The binder, an antibody Fv, covers strands, loops and a helical face on an MqsA family antitoxin from a type II toxin-antitoxin system of Pseudomonadota. The structures here are models, and every effect on binding is a prediction drawn from them.

Target: MKCPVCGAADLVHDTRDVPYAYKGETILIKHVTGEFCSSCSESVLDLAESDRVMKEMREFSKRVGAPRQL

Starting binder: VH: QVQLVQSGAEVKKPGASVKVSCKASGYTFTYRPVSWVRQAPGQGLEWMGWINAFLDDTSYNQKLQGRVTMTTDTSTSTAYMELRSLRSDDTAVYYCARSSDTIYIGWTYWGQGTLVTVSS VL: DIVMTQSPDSLAVSLGERATINCKSSQSVVSGYSGIINLTWYQQKPGQPPKLLIYWASRRYSGVPDRFSGSGSGTDFTLTISSLQAEDVAVYYCQSEYGSARTFGQGTKLEIK

Co-folded model of the target and the binder:
């Protein structure tokens, strides 16, 4: 299946740790299973995996946005 | 194919406002922030801010003195940037940009740019 | 509150020679959560939007020729073009993220000598 974003490469089924960045901080979202473009780094996830990844993104973003201790 | 298509060039007088649109097509980016960058003639790139509809969050460059508002319309996959109380030094090309899907590696997709000219 | 300073502001390099562009940040741009370096390089040709070249200080984006490389740590970063080609004439920008701000360096104009 061609990548729906770039059209240049086929998607590859894989499980990878995916970096997510928010306000200059980055985490690795572990064990993301889906279809990955070998060219443009886009991914296509099923509904359940997408929901899991979005939840982790929200939780990290809240952690970064919390007031810092002095 | 991903495209960010911006609204057309604008000519404005000092004190007016401008609202530039940025429509995503070919792929829907509901989970990715849209950033806005401007470039005055012969000058470098200046980050204006970003909006993340997924997190219901915005962040603006303090140098714009609260004159900027960024919004989205998810039903049309369109982001908007409004700059108020225009001054002659707001003359610039305005770009929208976004990163790839779930991975932040920088801004891989840019709109074509919108020239806003502020003159009396 | 981060400042990104590039040097030089401009340079001229002969075809086939090495070009080196430096970028210094006023704060560390390394994430404390992951160790990933939030430092990005863009190329901009006249009349065009910028194009992503290098991310995480040293990773080439898809389609970027091998002659482009990035290096550096903490606050000091370098973009290198190992053998300059005519198509590499452009302005180059570094960019970082620190807190809520995203900041570009002032740009470096690269010309053929």
């Amino acid at each position: 299946m061609k990548c729906p974003v770039c059209g240049a490469a086929d998607l590859v089924h894989d499980t990878r740790d995916v970096p997510y960045a928010y306000k200059g901080e980055t985490i690795l979202i572990k064990h993301v299973t889906g279809e990955f473009c070998s060219s443009c780094s886009e991914s296509v996830l099923d509904l359940a995996e997408s929901d899991r990844v979005m939840k982790e993104m929200r939780e990290f973003s809240k952690r970064v946005g919390a007031p810092r201790q002095l | 194919q991903v495209q960010l298509v911006q609204s057309g060039a604008e000519v404005k007088k000092p004190g007016a406002s401008v609202k530039v649109s940025c429509k995503a097509s070919g792929y829907t980016f509901t989970y990715r922030p849209v950033s806005w960058v401007r470039q005055a003639p012969g000058q470098g790139l200046e980050w204006m801010g970003w909006i993340n509809a997924f997190l219901d969050d915005t962040s603006y460059n303090q140098k714009l003195q609260g004159r900027v508002t960024m919004t989205t319309d998810t039903s049309t996959s369109t982001a908007y940037m409004e700059l108020r109380s225009l001054r002659s030094d707001d003359t610039a090309v305005y770009y929208c940009a976004r990163s790839s899907d779930t991975i932040y590696i920088g801004w891989t997709y840019w709109g074509q740019g919108t020239l806003v000219t502020v003159s009396s | 509150d981060i400042v990104m300073t590039q040097s030089p502001d401009s340079l001229a390099v002969s075809l086939g020679e090495r070009a080196t562009i430096n970028c210094k940040s006023s704060q560390s741009v390394v994430s404390g959560y992951s160790g990933i370096i939030n430092l990005t390089w863009y190329q901009q040709k006249p009349g065009q939007p910028p194009k992503l070249l290098i991310y995480w200080a040293s990773r080439r984006y898809s389609g970027v020729p091998d002659r482009f490389s990035g290096s550096g740590s903490g606050t000091d970063f370098t973009l290198t073009i190992s053998s300059l080609q005519a198509e590499d004439v452009a302005v180059y920008y570094c960019q970082s993220e620190y807190g809520s701000a995203r900041t570009f360096g002032q740009g470096t104009k690269l010309e053929i000598k």

H: and L: mark the binder's heavy and light chains, each numbered sequentially; unprefixed residues are the target's. Each variant is built on and compared with the reference, the best design so far.

## Beside Gly24 and Thr26

What happens with glutamine in place of L:Ile36 and aspartate in place of L:Glu97? The calculation disfavors the variant. The isoleucine rests against Thr26 and the glutamate hydrogen-bonds to the Gly24 backbone. Shorter aspartate may fall short, but the new complex is too uncertain to tell.

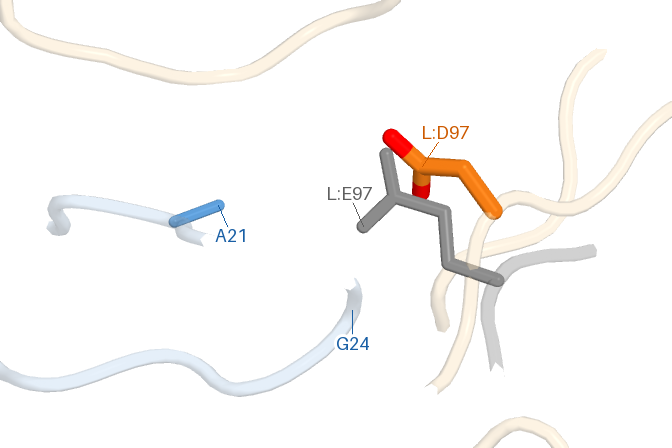
Aspartate in place of L:Glu97 near Ala21 and Gly24, with the old side chain gray, the new orange and the target blue. Each close-up shows one of several predicted models, with close polar atoms joined by dashes; the text goes by what most predictions agree on, which may be fewer bonds.

## The first loop of each chain

How about isoleucine in place of H:Tyr27 and glutamate in place of L:Ser31? Predicted binding is weaker. The tyrosine covers Pro4 and Val5, while the serine hydrogen-bonds to Glu25 and Thr26. Glutamate might repel Glu25, though no reliable arrangement emerges.

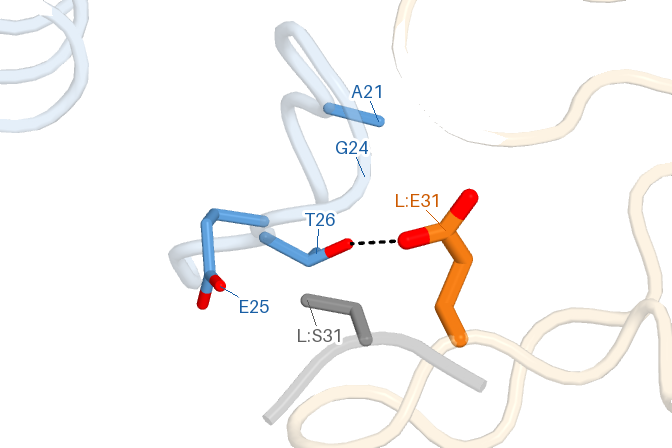
Glutamate in place of L:Ser31, with Gly24, Glu25 and Thr26.

## Rings on the helical face

Can asparagine serve in place of H:Phe54, with aspartate in place of L:Tyr33? This pair is disfavored. The phenylalanine lies on Met54, Met57 and Arg58, the tyrosine on Glu25, Ile27, Phe60 and Val64. Small polar groups probably cover these largely greasy patches poorly, but the variant cannot be placed with confidence.

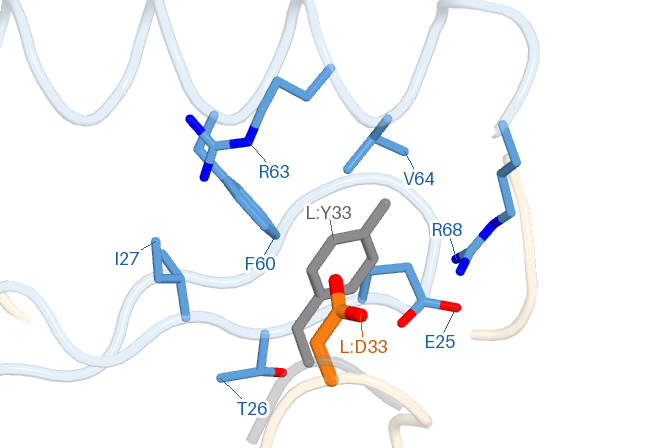
Aspartate in place of L:Tyr33, with Glu25, Ile27, Phe60 and Val64.

## The third loop of each chain

What comes of tyrosine in place of H:Ile105 and arginine in place of L:Tyr98? The variant is predicted to bind more tightly and becomes the reference. Both old residues only graze the target. The new tyrosine meets Ala21 and hydrogen-bonds to the backbone of Gly24 and Glu25, while arginine forms a salt bridge with Glu25. Either could help.

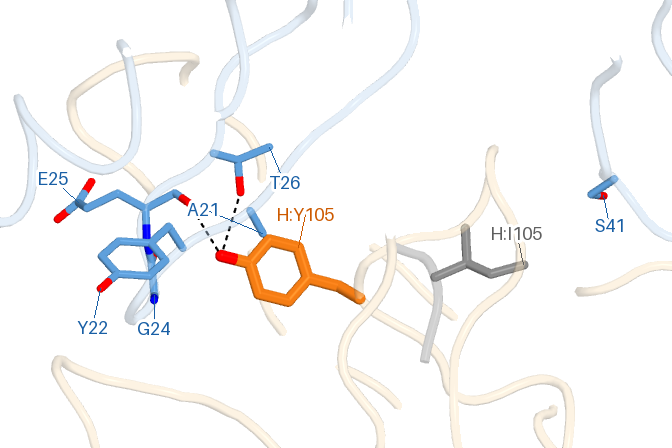
Tyrosine in place of H:Ile105, with Ala21, Gly24 and Glu25.

## Around Ser41

What about tyrosine in place of H:Thr102 and glutamate in place of H:Ile103? Predicted binding hardly changes, so the reference stays. Position 102 trades Phe36 and hydrogen bonds to Ser41 for Leu45, Val53 and a hydrogen bond to Ser50. Position 103 moves from Ser41 to Val18 and Pro19. Gains and losses may cancel.

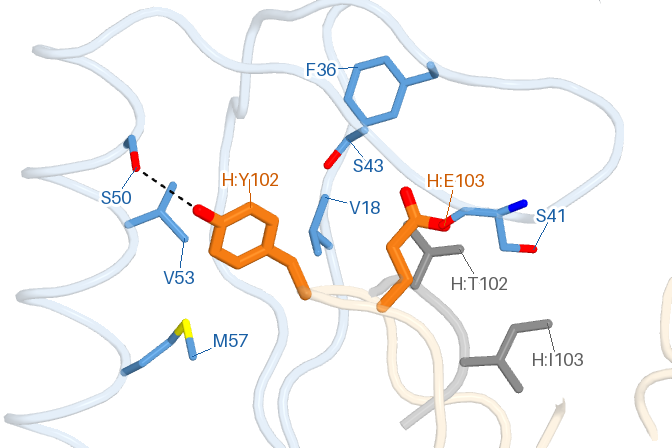
Tyrosine in place of H:Thr102 and glutamate in place of H:Ile103 near Val18, Ser41 and Ser50, with the old binder superimposed.

## Two tyrosines

Suppose we put phenylalanine in place of H:Tyr105 and aspartate in place of L:Tyr33? The variant is predicted to bind more weakly. Phenylalanine keeps Ala21 but, lacking a hydroxyl, loses the hydrogen bonds. Aspartate gives up Phe60 and Val64 and brings negative charge beside Glu25. Both plausibly cost something.

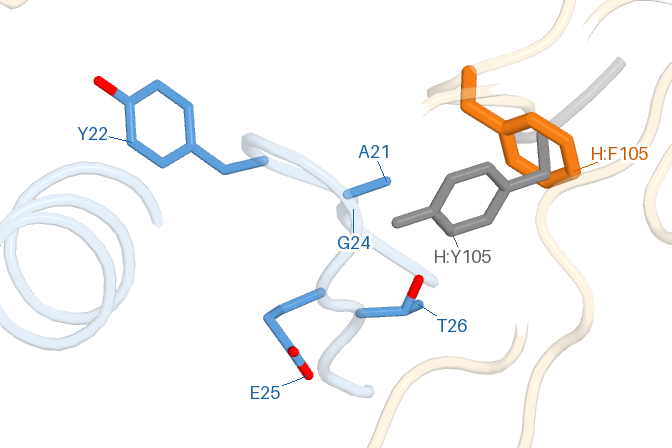
Phenylalanine in place of H:Tyr105, with Ala21, Gly24 and Glu25.

## Heavy-chain aromatics

What follows from tyrosine in place of both H:Phe29 and H:Thr102, plus phenylalanine in place of H:Tyr104? The calculation has no clear preference, and the reference stands. H:Tyr102 makes the same trade as before, position 29 loses a faint touch on Glu42, and position 104 keeps Ala21 but leaves Tyr20.

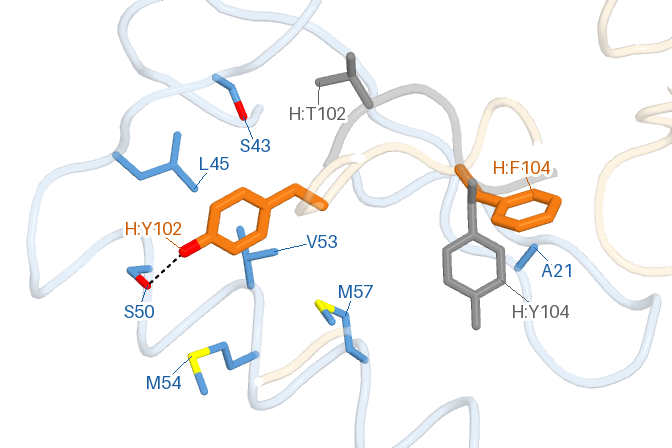
Tyrosine in place of H:Thr102 and phenylalanine in place of H:Tyr104 near Ala21, Ser50 and Val53, with the old binder superimposed.

## Position 102 in both chains

Now what of glutamate in place of H:Pro33, tyrosine in place of H:Thr102 and leucine in place of L:Arg102? The variant is strongly favored and becomes the reference. H:Tyr102 again reaches Leu45, Ser50 and Val53, while the other two positions make no lasting target contact before or after. Elsewhere, H:Arg32 engages Tyr20 and Ala21, H:Tyr31 gains Met57, and H:Asp101 no longer crowds Glu42. Since the tyrosine brought no net gain in earlier combinations, its partners may help indirectly, perhaps by reshaping loops.

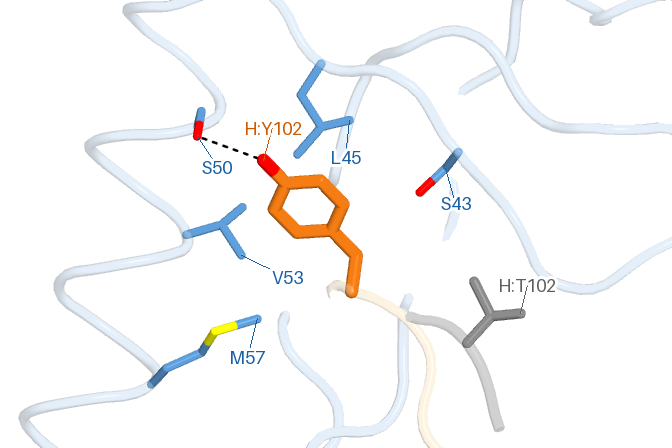
Tyrosine in place of H:Thr102 near Leu45, Ser50 and Val53, with the old binder superimposed.

## Along the target's backbone

How does the binder take phenylalanine in place of both H:Tyr104 and L:Ser31, with arginine in place of L:Gly99? It is predicted to bind far more weakly. In the reference, these residues hydrogen-bond to Pro19, to Glu25 and Thr26, and to Lys23, respectively. Bulk at the two small positions may disrupt that fit, but the model is too unsure to show it.

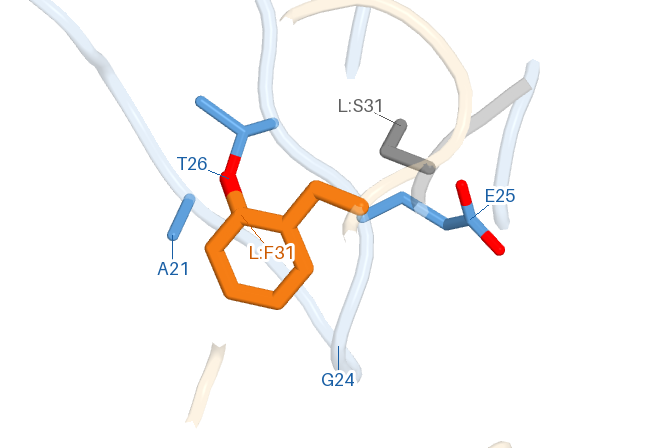
Phenylalanine in place of L:Ser31, with Gly24, Glu25 and Thr26.

## The light chain's first loop

And serine in place of L:Gly32, with leucine in place of L:Asn38? The calculation strongly disfavors them. Serine adds a hydrogen bond to Glu25, and leucine, like asparagine, only brushes the target. However, L:Ser31 loses its snug fit against Glu25 and Thr26, and H:Ser100 its hydrogen bond to Glu42, which may explain part of the drop.

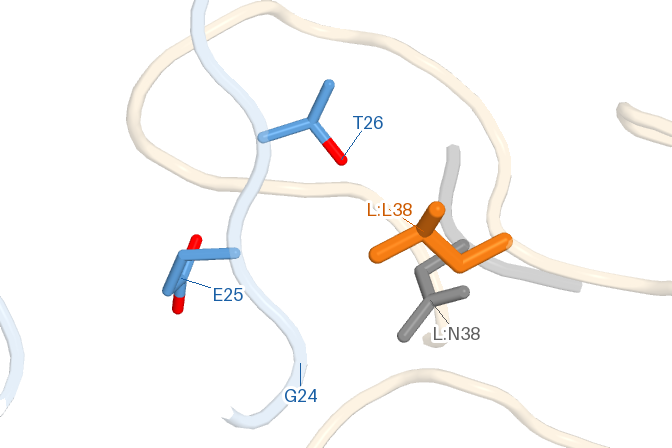
Leucine in place of L:Asn38, with Gly24, Glu25 and Thr26.

## Charges in the heavy chain's third loop

What do arginine in place of H:Asp101 and glutamate in place of H:Ile103 do? Predicted binding tightens, making this the reference. Where aspartate scarcely met the target, arginine makes a backbone hydrogen bond to Glu42. Glutamate keeps isoleucine's contacts with Val18, Pro19 and Phe36. Removing negative charge near Glu42 may help, though neither mutation is tested alone.

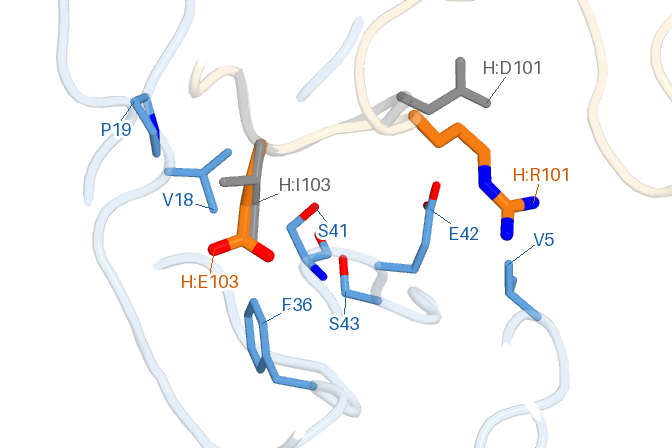
Arginine in place of H:Asp101 and glutamate in place of H:Ile103, with Val18, Pro19, Phe36 and Glu42.

## Near Glu42 and Glu25

What if we put lysine in place of H:Ser100, arginine in place of H:Tyr109 and tyrosine in place of L:Ser31? Much weaker binding is predicted. Lysine still hydrogen-bonds to Ser41, but arginine loses the old ring's hold on Glu42, and neither forms a salt bridge. L:Tyr31 leans on Gly24 and Glu25 without serine's hydrogen bonds.

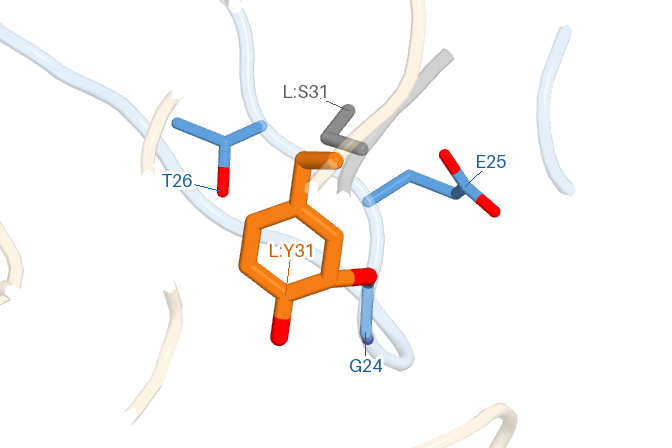
Tyrosine in place of L:Ser31, with Gly24, Glu25 and Thr26.

## Facing Tyr20 and Phe60

Where do tyrosine in place of H:Arg32 and leucine in place of L:Tyr33 leave us? The variant is heavily disfavored. Position 32 leaves Tyr20 to hydrogen-bond with Glu42, while H:Ser100 and H:Arg101 lose their bonds to Ser41 and Glu42. Leucine keeps Glu25 and Phe60 but misses Arg63 and Val64, suggesting that reach matters here.

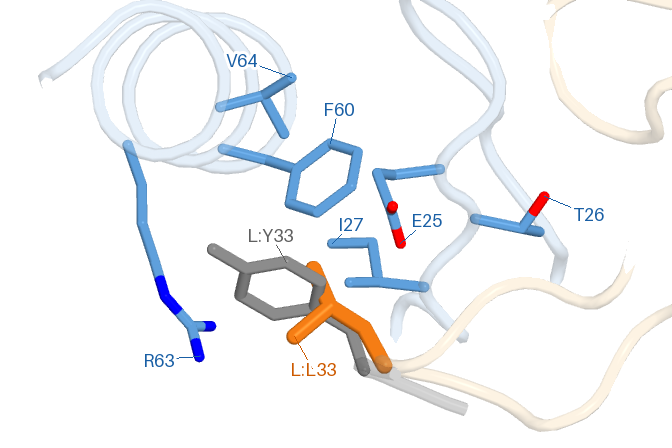
Leucine in place of L:Tyr33, with Glu25, Phe60, Arg63 and Val64.

## Positions 101 and 103

What about glutamate in place of H:Arg101 and isoleucine in place of H:Glu103? Predicted binding falls sharply. Isoleucine keeps the same neighbors, but H:Glu101 loses the backbone hydrogen bond to Glu42. As with aspartate, an acid here seems poorly suited to its acidic neighbor.

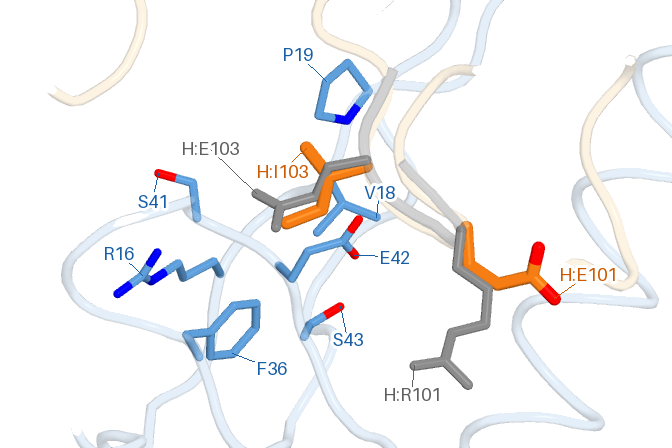
Glutamate in place of H:Arg101 and isoleucine in place of H:Glu103, with Val18, Phe36 and Glu42.

## Near Met54 and Glu42

How do arginine in place of H:Tyr31 and glutamine in place of H:Arg101 compare? The calculation rates the variant about level, so the reference holds. Arginine retains Met54 and adds a hydrogen bond to Ser50, and H:Glu103 pairs with Arg16. Glutamine preserves the backbone bond to Glu42, suggesting that position 101 needs no positive charge.

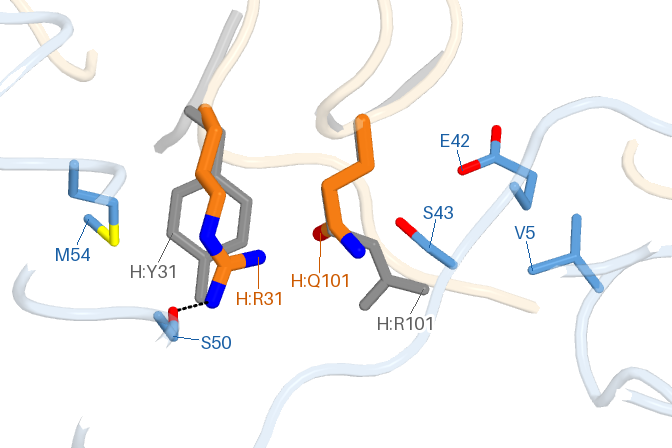
Arginine in place of H:Tyr31 and glutamine in place of H:Arg101, with Glu42, Ser50 and Met54.

## Opposite Arg58 and Glu25

What results from aspartate in place of H:Phe54 and leucine in place of L:Gly32? Predicted binding is about the same, and the reference is kept. Aspartate exchanges the ring's contact with Met54 and Arg58 for a salt bridge to Arg58, apparently an even trade. Leucine retains glycine's backbone bond to Glu25.

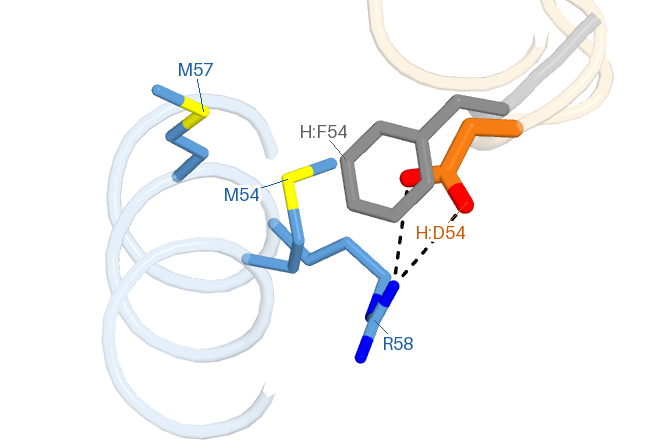
Aspartate in place of H:Phe54, with Met54, Met57 and Arg58.

## What the target wants

The best design carries H:Glu33, H:Arg101, H:Tyr102, H:Glu103, H:Tyr105, L:Arg98 and L:Leu102. It is predicted to bind far more tightly than the starting binder, with a confidently modeled interface.

Final binder: VH: QVQLVQSGAEVKKPGASVKVSCKASGYTFTYREVSWVRQAPGQGLEWMGWINAFLDDTSYNQKLQGRVTMTTDTSTSTAYMELRSLRSDDTAVYYCARSSRYEYYGWTYWGQGTLVTVSS VL: DIVMTQSPDSLAVSLGERATINCKSSQSVVSGYSGIINLTWYQQKPGQPPKLLIYWASRRYSGVPDRFSGSGSGTDFTLTISSLQAEDVAVYYCQSERGSALTFGQGTKLEIK

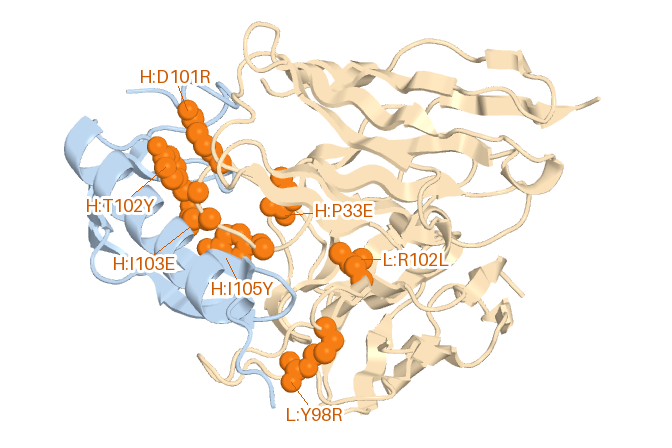
The final complex, with the target pale blue, the binder pale orange and mutated side chains as orange spheres.

Because the mutations come in groups, advice on single positions is inference. Around Glu25 and Thr26, the predictions favor small, hydrogen-bonding L:Ser31 and positive L:Arg98. On the helical face, they favor large rings: L:Tyr33 over Phe60 and Val64, and H:Tyr102, with its accompanying mutations, over Val53 and Ser50. Opposite Arg58, position H:54 accepts either a ring or an acid.

Near Ser41 and Glu42, the favored design keeps H:Ser100 and H:Tyr109, with arginine at H:101, where glutamine also appears to serve. H:Tyr104 and H:Tyr105 cover Pro19 and Ala21. The predictions argue against acids at H:101, L:31 or L:33, bulk at L:31, and a smaller side chain at L:33.